# Substitutions in a nanobody designed against UPF0102 protein A2X78_03900

The target is the UPF0102 protein A2X78_03900 from Gammaproteobacteria, and the sequence used may be one domain of it. The site comprises a helical surface near the N terminus and a loop toward the C terminus.

Target sequence: MRQNNQRFLGQLAEKAAAAYLQKQGLKLLSANYNCKMGEIDIIMQQGEIYVFVEVRYREGDDCGSSLESVTRAKQNKIIRAAKFYLLENNLYDKKICRFDVVSSKPYAKDSEILWIKDAFWVKY

Starting nanobody (VHH): QVQLQESGGGLVQAGSSLRLACAATGSISSIYANGWYRQAPGKQRGMVAIINDAGSTLYADSVKGRFTISRDNAKNTVYLQMNSLKPEDTATYYCHALIRSLTEDGIIWTIYWGQGTQVTVSS

Here is the predicted structure of the unmutated complex.
């Protein structure tokens, strides 16, 4: 019961994040991308750049704490899933990509959305 | 462009009922979800109720069992039936719509907010 509410609210927050990013001029390529390597909440394109977005959902009003908690393990899963997406689409090593985080509520106003560009990257 | 207009607010005594309505007008493609939020002075805005296009609903714990959200898709209108009102329900109530539009470039998600309607519940 509580888990279904979190999933419902999470889906709304994800669509709210997509709406915000589209308003900022990004093009939506995919949502809820799933592959054997992991999952990506939103895949956007800004010009020639492929933008992989992790959405941090929060129901309450505590905006600051949600941005601190994309763990290295989660980052690595997102990076692996992004590589798989790029390989699937014949884009690997051909296109610039970026990893962003959006912290949002299901009904956030634009002023309540936190968009962190280049929030994490591939380490060599 | 879509516009949302709330109505049905007012001043009532505790224990009374009110029905809020939110009518959507303009270029409406598909309403994915509607919701009601409320905000009292000096407080942050809080969710009250949500309904999606499949009819699934979610309520804040503070209103569960007292408030009912519903949609009339033919009128593009969402309602909030508020029963057994308490002074702590006093707030400005805002409606919300999450709209999906299909374009040549794919799916566009857009959020619209109403201007708000005041509900005041006296003890």

Numbering is sequential along each chain and follows no antibody scheme. All structures and binding effects are model predictions, and experiments might show something different.

Initially, the binder's three CDR loops cover the target from Asn5 to Gln22, while several framework residues surround target Tyr107. Each variant is made from and compared with the parent, the best design up to that point.

## H96Y and T110I

In CDR3, binder His96 rests against target Tyr107, and binder Thr110 only grazes target Ala19. Substituting tyrosine and isoleucine is predicted to diminish binding.

The new tyrosine keeps the packing and adds a hydrogen bond to the backbone of target Tyr107, while the isoleucine stays peripheral. Binder Gln44 also gains a hydrogen bond to target Asp61. These contacts do not explain the decline.

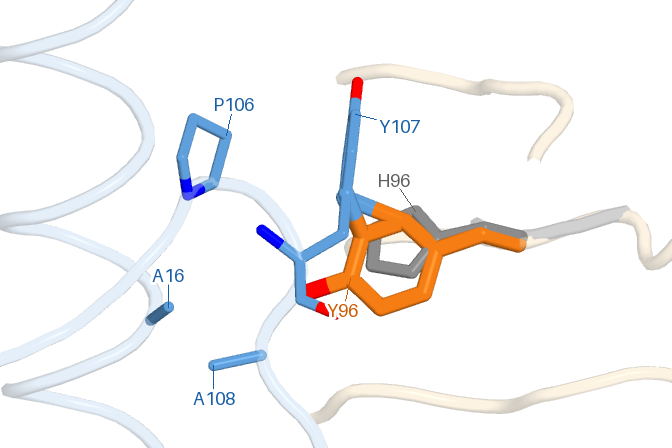
H96Y beside target Ala16, Pro106, Tyr107 and Ala108, with the old side chain gray, the new one orange and target residues blue. The close-ups each come from a single predicted structure, whose polar contacts are dashed; the description keeps to bonds found in a majority of the models.

## Y32E and I111P

Binder Tyr32 in CDR1 covers target Leu12 and Lys15, and binder Ile111 in CDR3 meets target Ala16 and Ala19. The predicted effect of this pair is strongly negative.

The variant cannot be placed reliably on the target. Glutamate may be a poor cover for a leucine, and proline may distort the CDR3 backbone, but their effects cannot be separated.

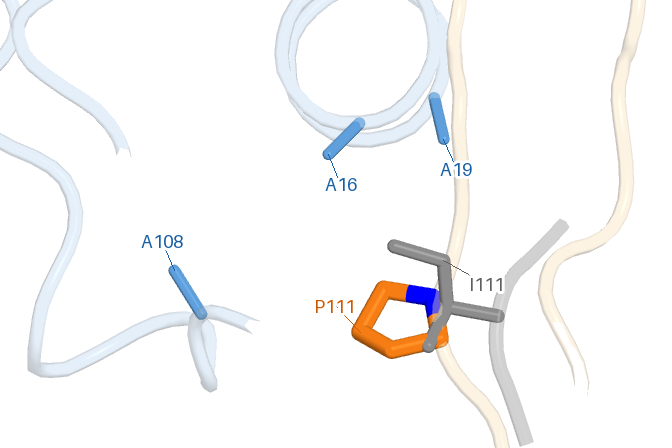
I111P laid onto the parent's pose, near target Ala16, Ala19 and Ala108.

## L58I and I108L

Binder Leu58 in CDR2 contacts target Asn5, Phe8 and Leu9, whereas binder Ile108 in CDR3 hardly reaches target Gln22. Exchanging each for its isomer is predicted to boost binding, and this variant becomes the parent.

Binder Ile58 keeps the same partners, and Leu108 now packs against target Gln22. Binder Gln44 gains a hydrogen bond to target Asp61 and binder Asp105 meets target Lys27, although binder Ile111 loses target Ala19. Altered branching plausibly improves the fit at one or both positions.

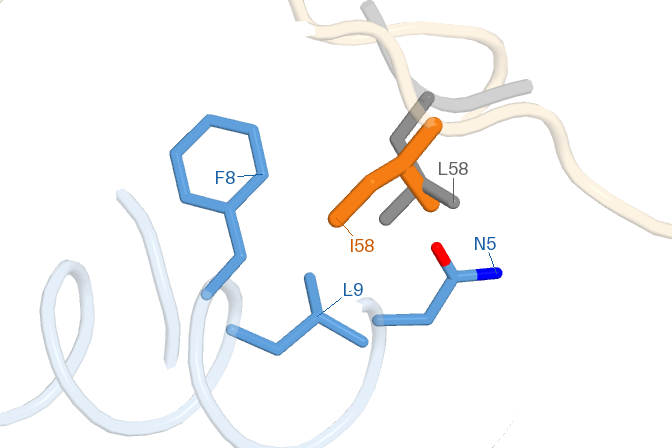
L58I beside target Asn5, Phe8 and Leu9.

## A33V and A97T

Binder Ala33 in CDR1 hydrogen-bonds through its backbone to target Tyr107, which binder Ala97 in CDR3 only brushes. Enlarging both alanines is disfavored by the calculation.

The valine packs against target Phe8 and Leu12 in place of that hydrogen bond, and the threonine makes no lasting contact. Binder Arg45 loses its bond to the target Tyr107 backbone, and binder Gln44 and Ile50 each lose a contact. The added bulk may unsettle neighboring interactions.

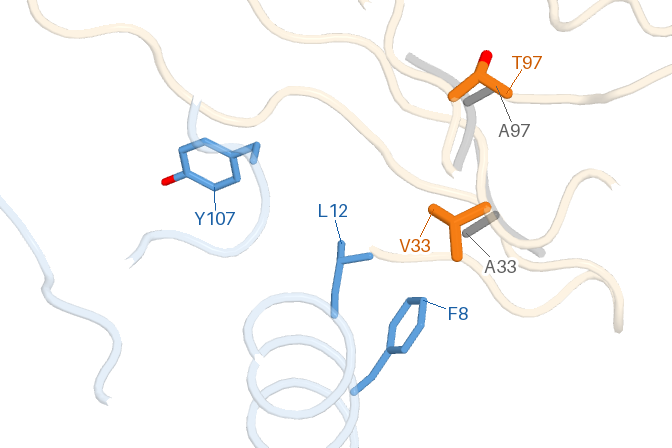
A33V and A97T with target Phe8, Leu12 and Tyr107.

## L108H and W109F

Binder Leu108 lies against target Gln22. Its CDR3 neighbor Trp109 forms a backbone hydrogen bond to that glutamine and covers target Lys15 and Ala19. Together, the substitutions are predicted to be deleterious.

Both positions keep their contacts, and the phenylalanine adds target Leu28, but binder Tyr32 loses target Lys15. The smaller ring may cover the helix less fully, or the more polar histidine may pack less well than leucine.

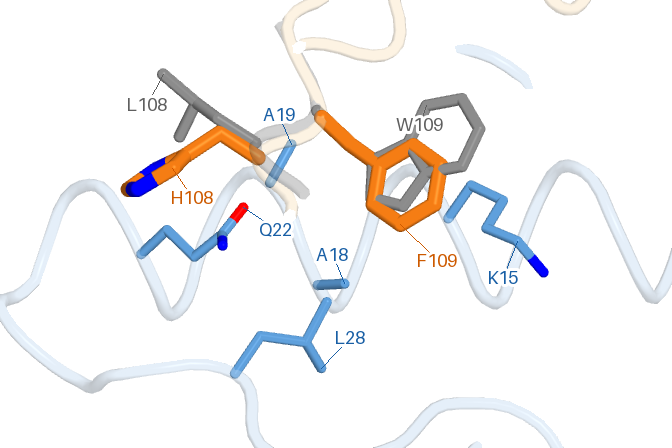
W109F and L108H with target Lys15, Ala18, Ala19, Gln22 and Leu28.

## H96F and L98F

Binder His96 and Leu98, both in CDR3, contact target Tyr107, and the leucine also meets target Lys15. Phenylalanine at both positions is predicted to diminish binding greatly.

Both rings touch target Tyr107, and binder Phe98 also spans target Leu12, Lys15, Ala16 and Pro106. The bond from binder Gln44 to target Asp61 disappears. The wider contact at position 98 may reflect crowding between the target's helix and loop.

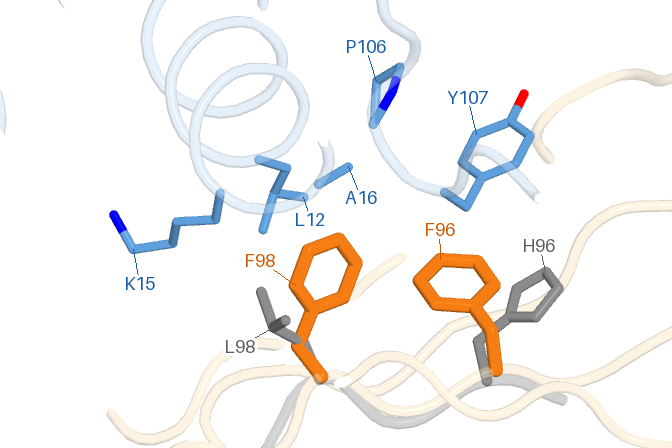
L98F and H96F with target Leu12, Lys15, Ala16, Pro106 and Tyr107.

## H96I and W109D

Binder His96 sits against target Tyr107, while binder Trp109 covers target Lys15 and Ala19 and bonds through its backbone to target Gln22. This pair is strongly disfavored by the calculation.

No dependable binding geometry emerges. Aspartate could in principle pair with the lysine, but it lacks tryptophan's broad nonpolar face. Losing rings against both the helix and the loop probably removes important packing.

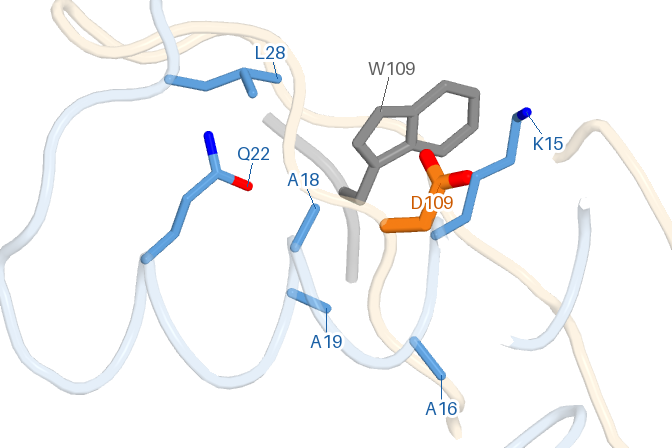
W109D laid onto the parent's pose, with target Lys15, Ala16, Ala18, Ala19, Gln22 and Leu28.

## A33N and I50L

Binder Ala33 makes a backbone hydrogen bond to target Tyr107, and binder Ile50 in CDR2 bridges target Leu12 and Tyr107. Here the predicted effect is large and negative.

The nanobody shifts, and neither new residue holds a steady contact. Binder Tyr32 leaves target Leu12, and binder Gln44 and Arg45 lose their hydrogen bonds. This suggests that the region facing target Leu12 and Tyr107 is sensitive to side-chain shape.

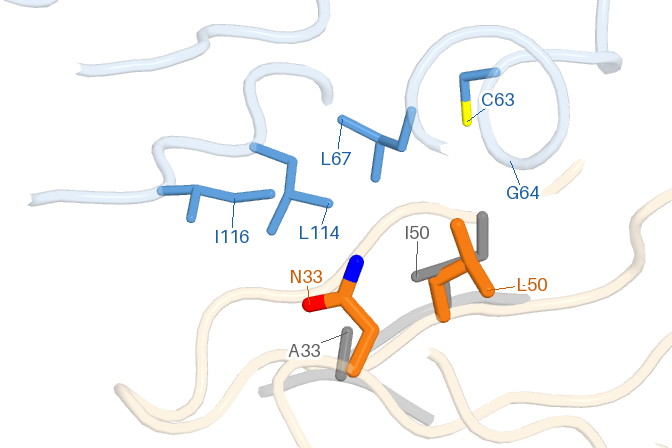
I50L and A33N, with the parent laid onto the new pose, near target Cys63, Gly64, Leu67, Leu114 and Ile116.

## Y32F and L98I

Binder Tyr32 touches target Leu12 and Lys15, and binder Leu98 touches target Lys15 and Tyr107. These conservative substitutions are predicted to be deleterious.

Both new residues pack against target Leu12 and Lys15, so position 98 gives up target Tyr107. Binder Arg45 loses its hydrogen bond to that tyrosine's backbone and its salt bridge to target Glu112. New CDR3 contacts with target Ala18 and Ala19 apparently do not compensate.

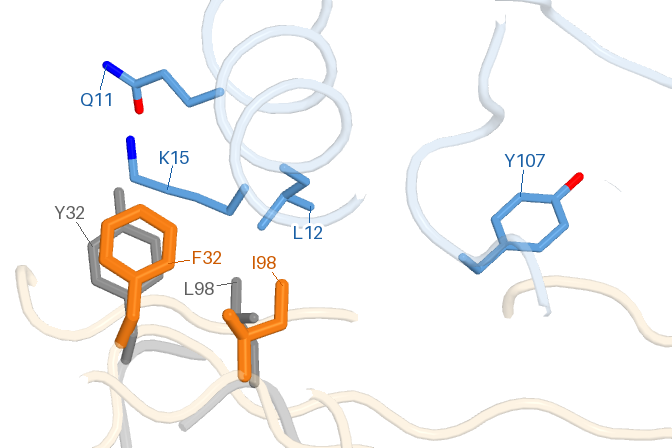
Y32F and L98I with target Gln11, Leu12, Lys15 and Tyr107.

## N34M and T110G

Binder Asn34 in CDR1 and Thr110 in CDR3 make only glancing contact with target Tyr107 and Ala19, respectively. Replacing them is predicted to diminish binding sharply.

The new residues remain just as marginal. Binder Tyr32 gains a hydrogen bond to target Gln11, and binder Asp105 leaves target Lys27. The contacts explain little, and the cost may be internal, with glycine loosening CDR3 or methionine disturbing the nanobody's packing.

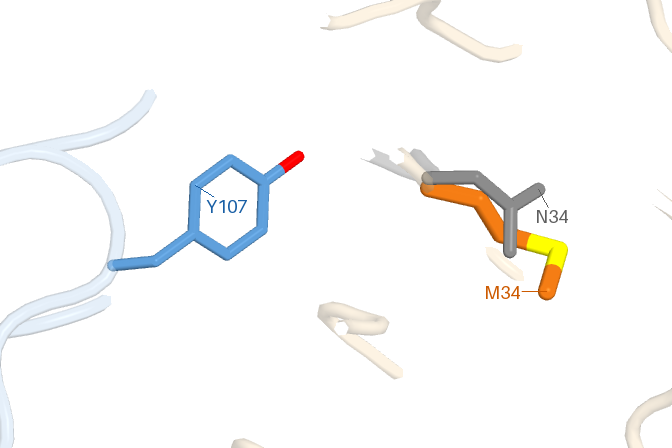
N34M beside target Tyr107.

## I58V and H96W

Binder Ile58 contacts target Asn5, Phe8 and Leu9, and binder His96 contacts target Tyr107. The combination of valine and tryptophan is favored by the calculation, and both are carried forward.

Each keeps its predecessor's partners, and binder Trp113 gains contact with target Ala108. The indole may give the target tyrosine a broader packing surface, while valine appears sufficient for its patch. Neither can be credited alone.

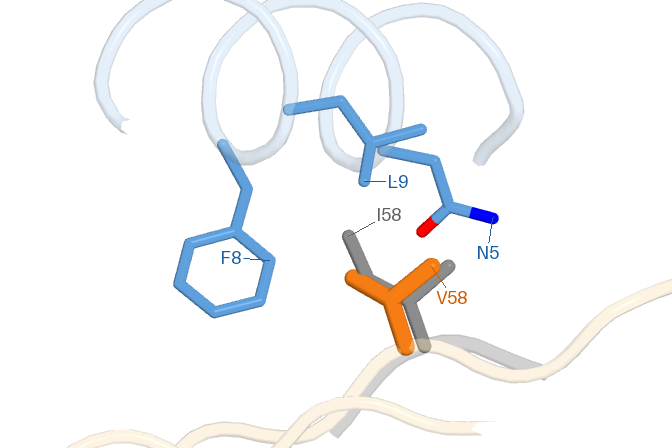
I58V beside target Asn5, Phe8 and Leu9.

## L98D and L108F

In the new parent, binder Leu98 lies along target Lys15 and binder Leu108 against target Gln22. This variant is predicted to be highly deleterious.

Its position on the target is too uncertain to assign contacts. Despite the nearby lysine, aspartate may be costly to bury where leucine supplied nonpolar packing, though the phenylalanine could also contribute.

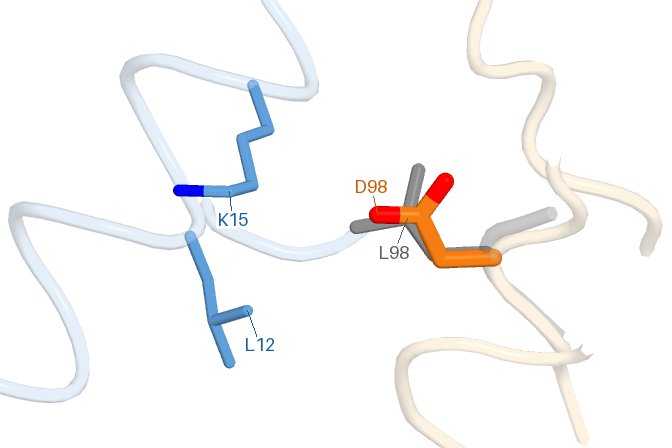
L98D laid onto the parent's pose, near target Leu12 and Lys15.

## Y32K and I107W

Binder Tyr32 covers target Leu12 and Lys15, and the backbone of binder Ile107 in CDR3 hydrogen-bonds to target Gln22. The predicted effect of lysine and tryptophan is strongly negative.

The nanobody adopts a different pose, with the lysine at target Ile116 and Lys117 and the tryptophan at target Trp121. Replacing a ring with a positive charge beside target Lys15 may destabilize the original arrangement, as may the added bulk in CDR3.

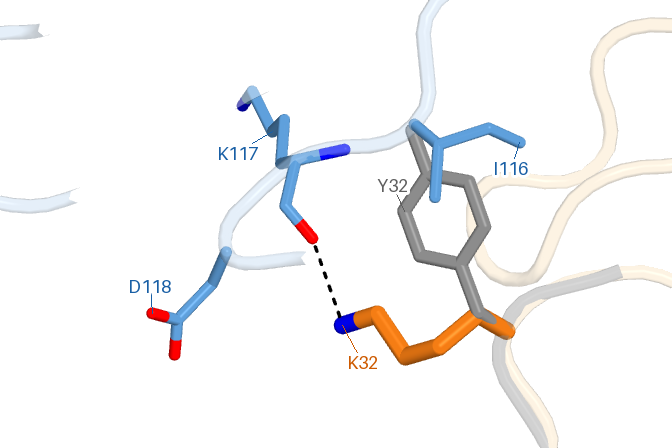
Y32K, with the parent laid onto the new pose, near target Ile116, Lys117 and Asp118.

## A33L and V58I

Binder Ala33 now lightly touches target Leu12, while binder Val58 meets target Asn5, Phe8 and Leu9. Enlarging both is heavily disfavored by the calculation.

No reliable complex is obtained. Isoleucine at position 58 suited an earlier parent, so leucine at position 33 is the likelier cause. That reading agrees with the valine and asparagine variants, which also suggest little room there.

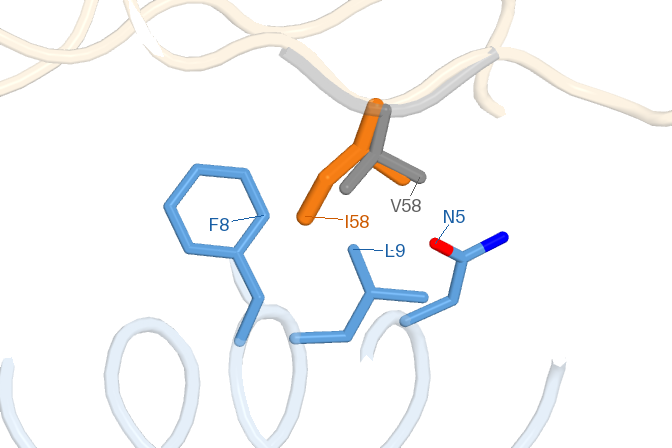
V58I laid onto the parent's pose, with target Asn5, Phe8 and Leu9.

## S56T and T110L

Binder Ser56 in CDR2 skims target Phe8, as binder Thr110 does target Ala19. The substitutions are predicted to be about neutral, and the parent is retained.

The new threonine packs against target Phe8, while the leucine remains peripheral. Binder Arg45 comes close to target Lys105, and repulsion between these like charges may offset any small gain in packing.

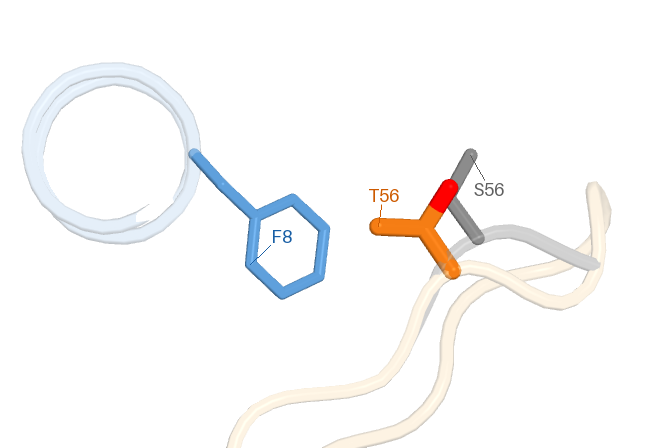
S56T beside target Phe8.

## L98F and L108F

Binder Leu98 and Leu108 rest against target Lys15 and Gln22, respectively. Converting both to phenylalanine is predicted to diminish binding substantially.

Binder Phe98 contacts target Leu12, Lys15 and Ala16, and binder Phe108 stays on target Gln22. Crowding at position 98 is again plausible. However, each substitution has already appeared in another strongly disfavored pair, so either could be responsible.

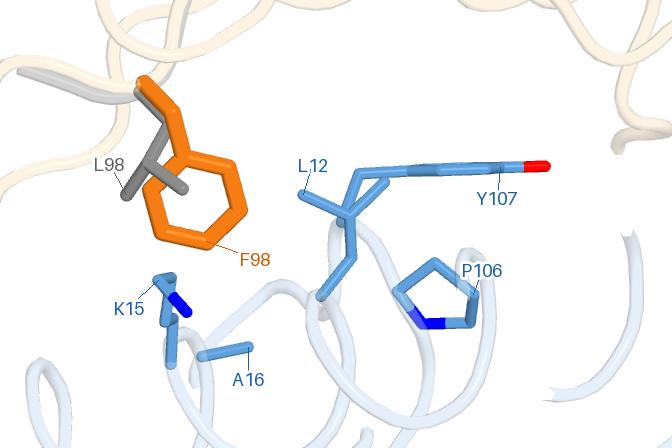
L98F with target Leu12, Lys15, Ala16, Pro106 and Tyr107.

## S56Y and I111L

Binder Ser56 scarcely reaches target Phe8, and binder Ile111 sits against target Ala16. Tyrosine and leucine at these positions are predicted to be beneficial, and both are kept.

Binder Tyr56 packs against target Asn4 and Phe8 and hydrogen-bonds to both the backbone and side chain of target Asn5. Binder Leu111 retains target Ala16 and adds target Tyr107. The tyrosine's ring and hydroxyl appear to suit this partly polar end of the helix, while the leucine may help bridge helix and loop.

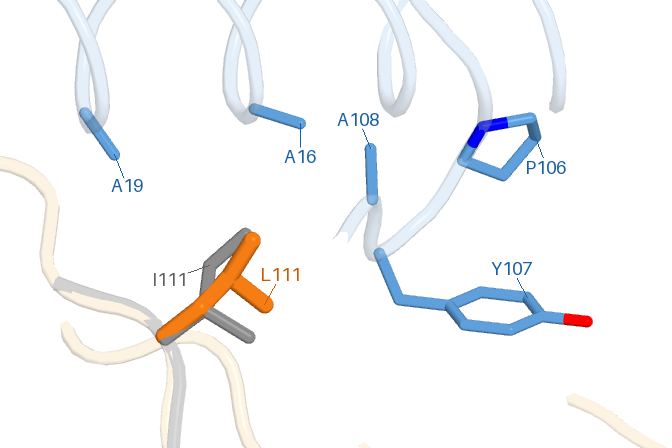
I111L with target Ala16, Ala19, Pro106, Tyr107 and Ala108.

## S56Y, L58V, H96W, I108L and I111L together

The best design overall carries these five substitutions. It is strongly favored by the calculation over the starting nanobody, and its interface is predicted with confidence.

Final sequence: QVQLQESGGGLVQAGSSLRLACAATGSISSIYANGWYRQAPGKQRGMVAIINDAGYTVYADSVKGRFTISRDNAKNTVYLQMNSLKPEDTATYYCWALIRSLTEDGILWTLYWGQGTQVTVSS

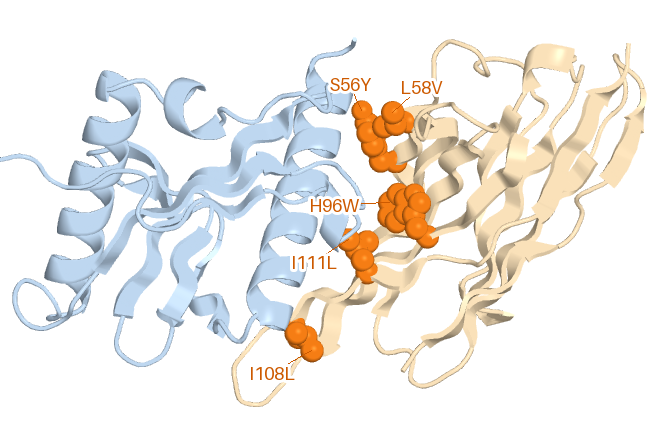
The whole final complex, with the target pale blue, the binder pale orange and side chains that differ from the start as orange spheres.

The predictions favor a binder that encloses target Tyr107 with aromatic and aliphatic side chains, here binder Tyr37, Met47, Ile50, Trp96 and Leu111. Binder Arg45 and Trp113 hydrogen-bond to that tyrosine's backbone. Around this core, binder Gln44, Arg45 and Asp105 provide polar partners for target Asp61, Glu112 and Lys27, respectively.

Along the helix, the favored design places binder Tyr56 and a small branched residue at position 58 against target Asn5 and Phe8. Binder Tyr32, Leu98 and Trp109 offer largely nonpolar surfaces to target Lys15. Binder Leu108 packs against target Gln22, which also takes backbone hydrogen bonds from the flanking CDR3 residues.

The calculation disfavors variants with residues larger than alanine at binder position 33, charges at 32, 98 or 109, phenylalanine at 98 or 108, glycine at 110 or proline at 111. Because the substitutions come in pairs, these single-position preferences remain inferences. Overall, the predictions favor extending well-fitted packing while preserving contact with both the helix and the loop.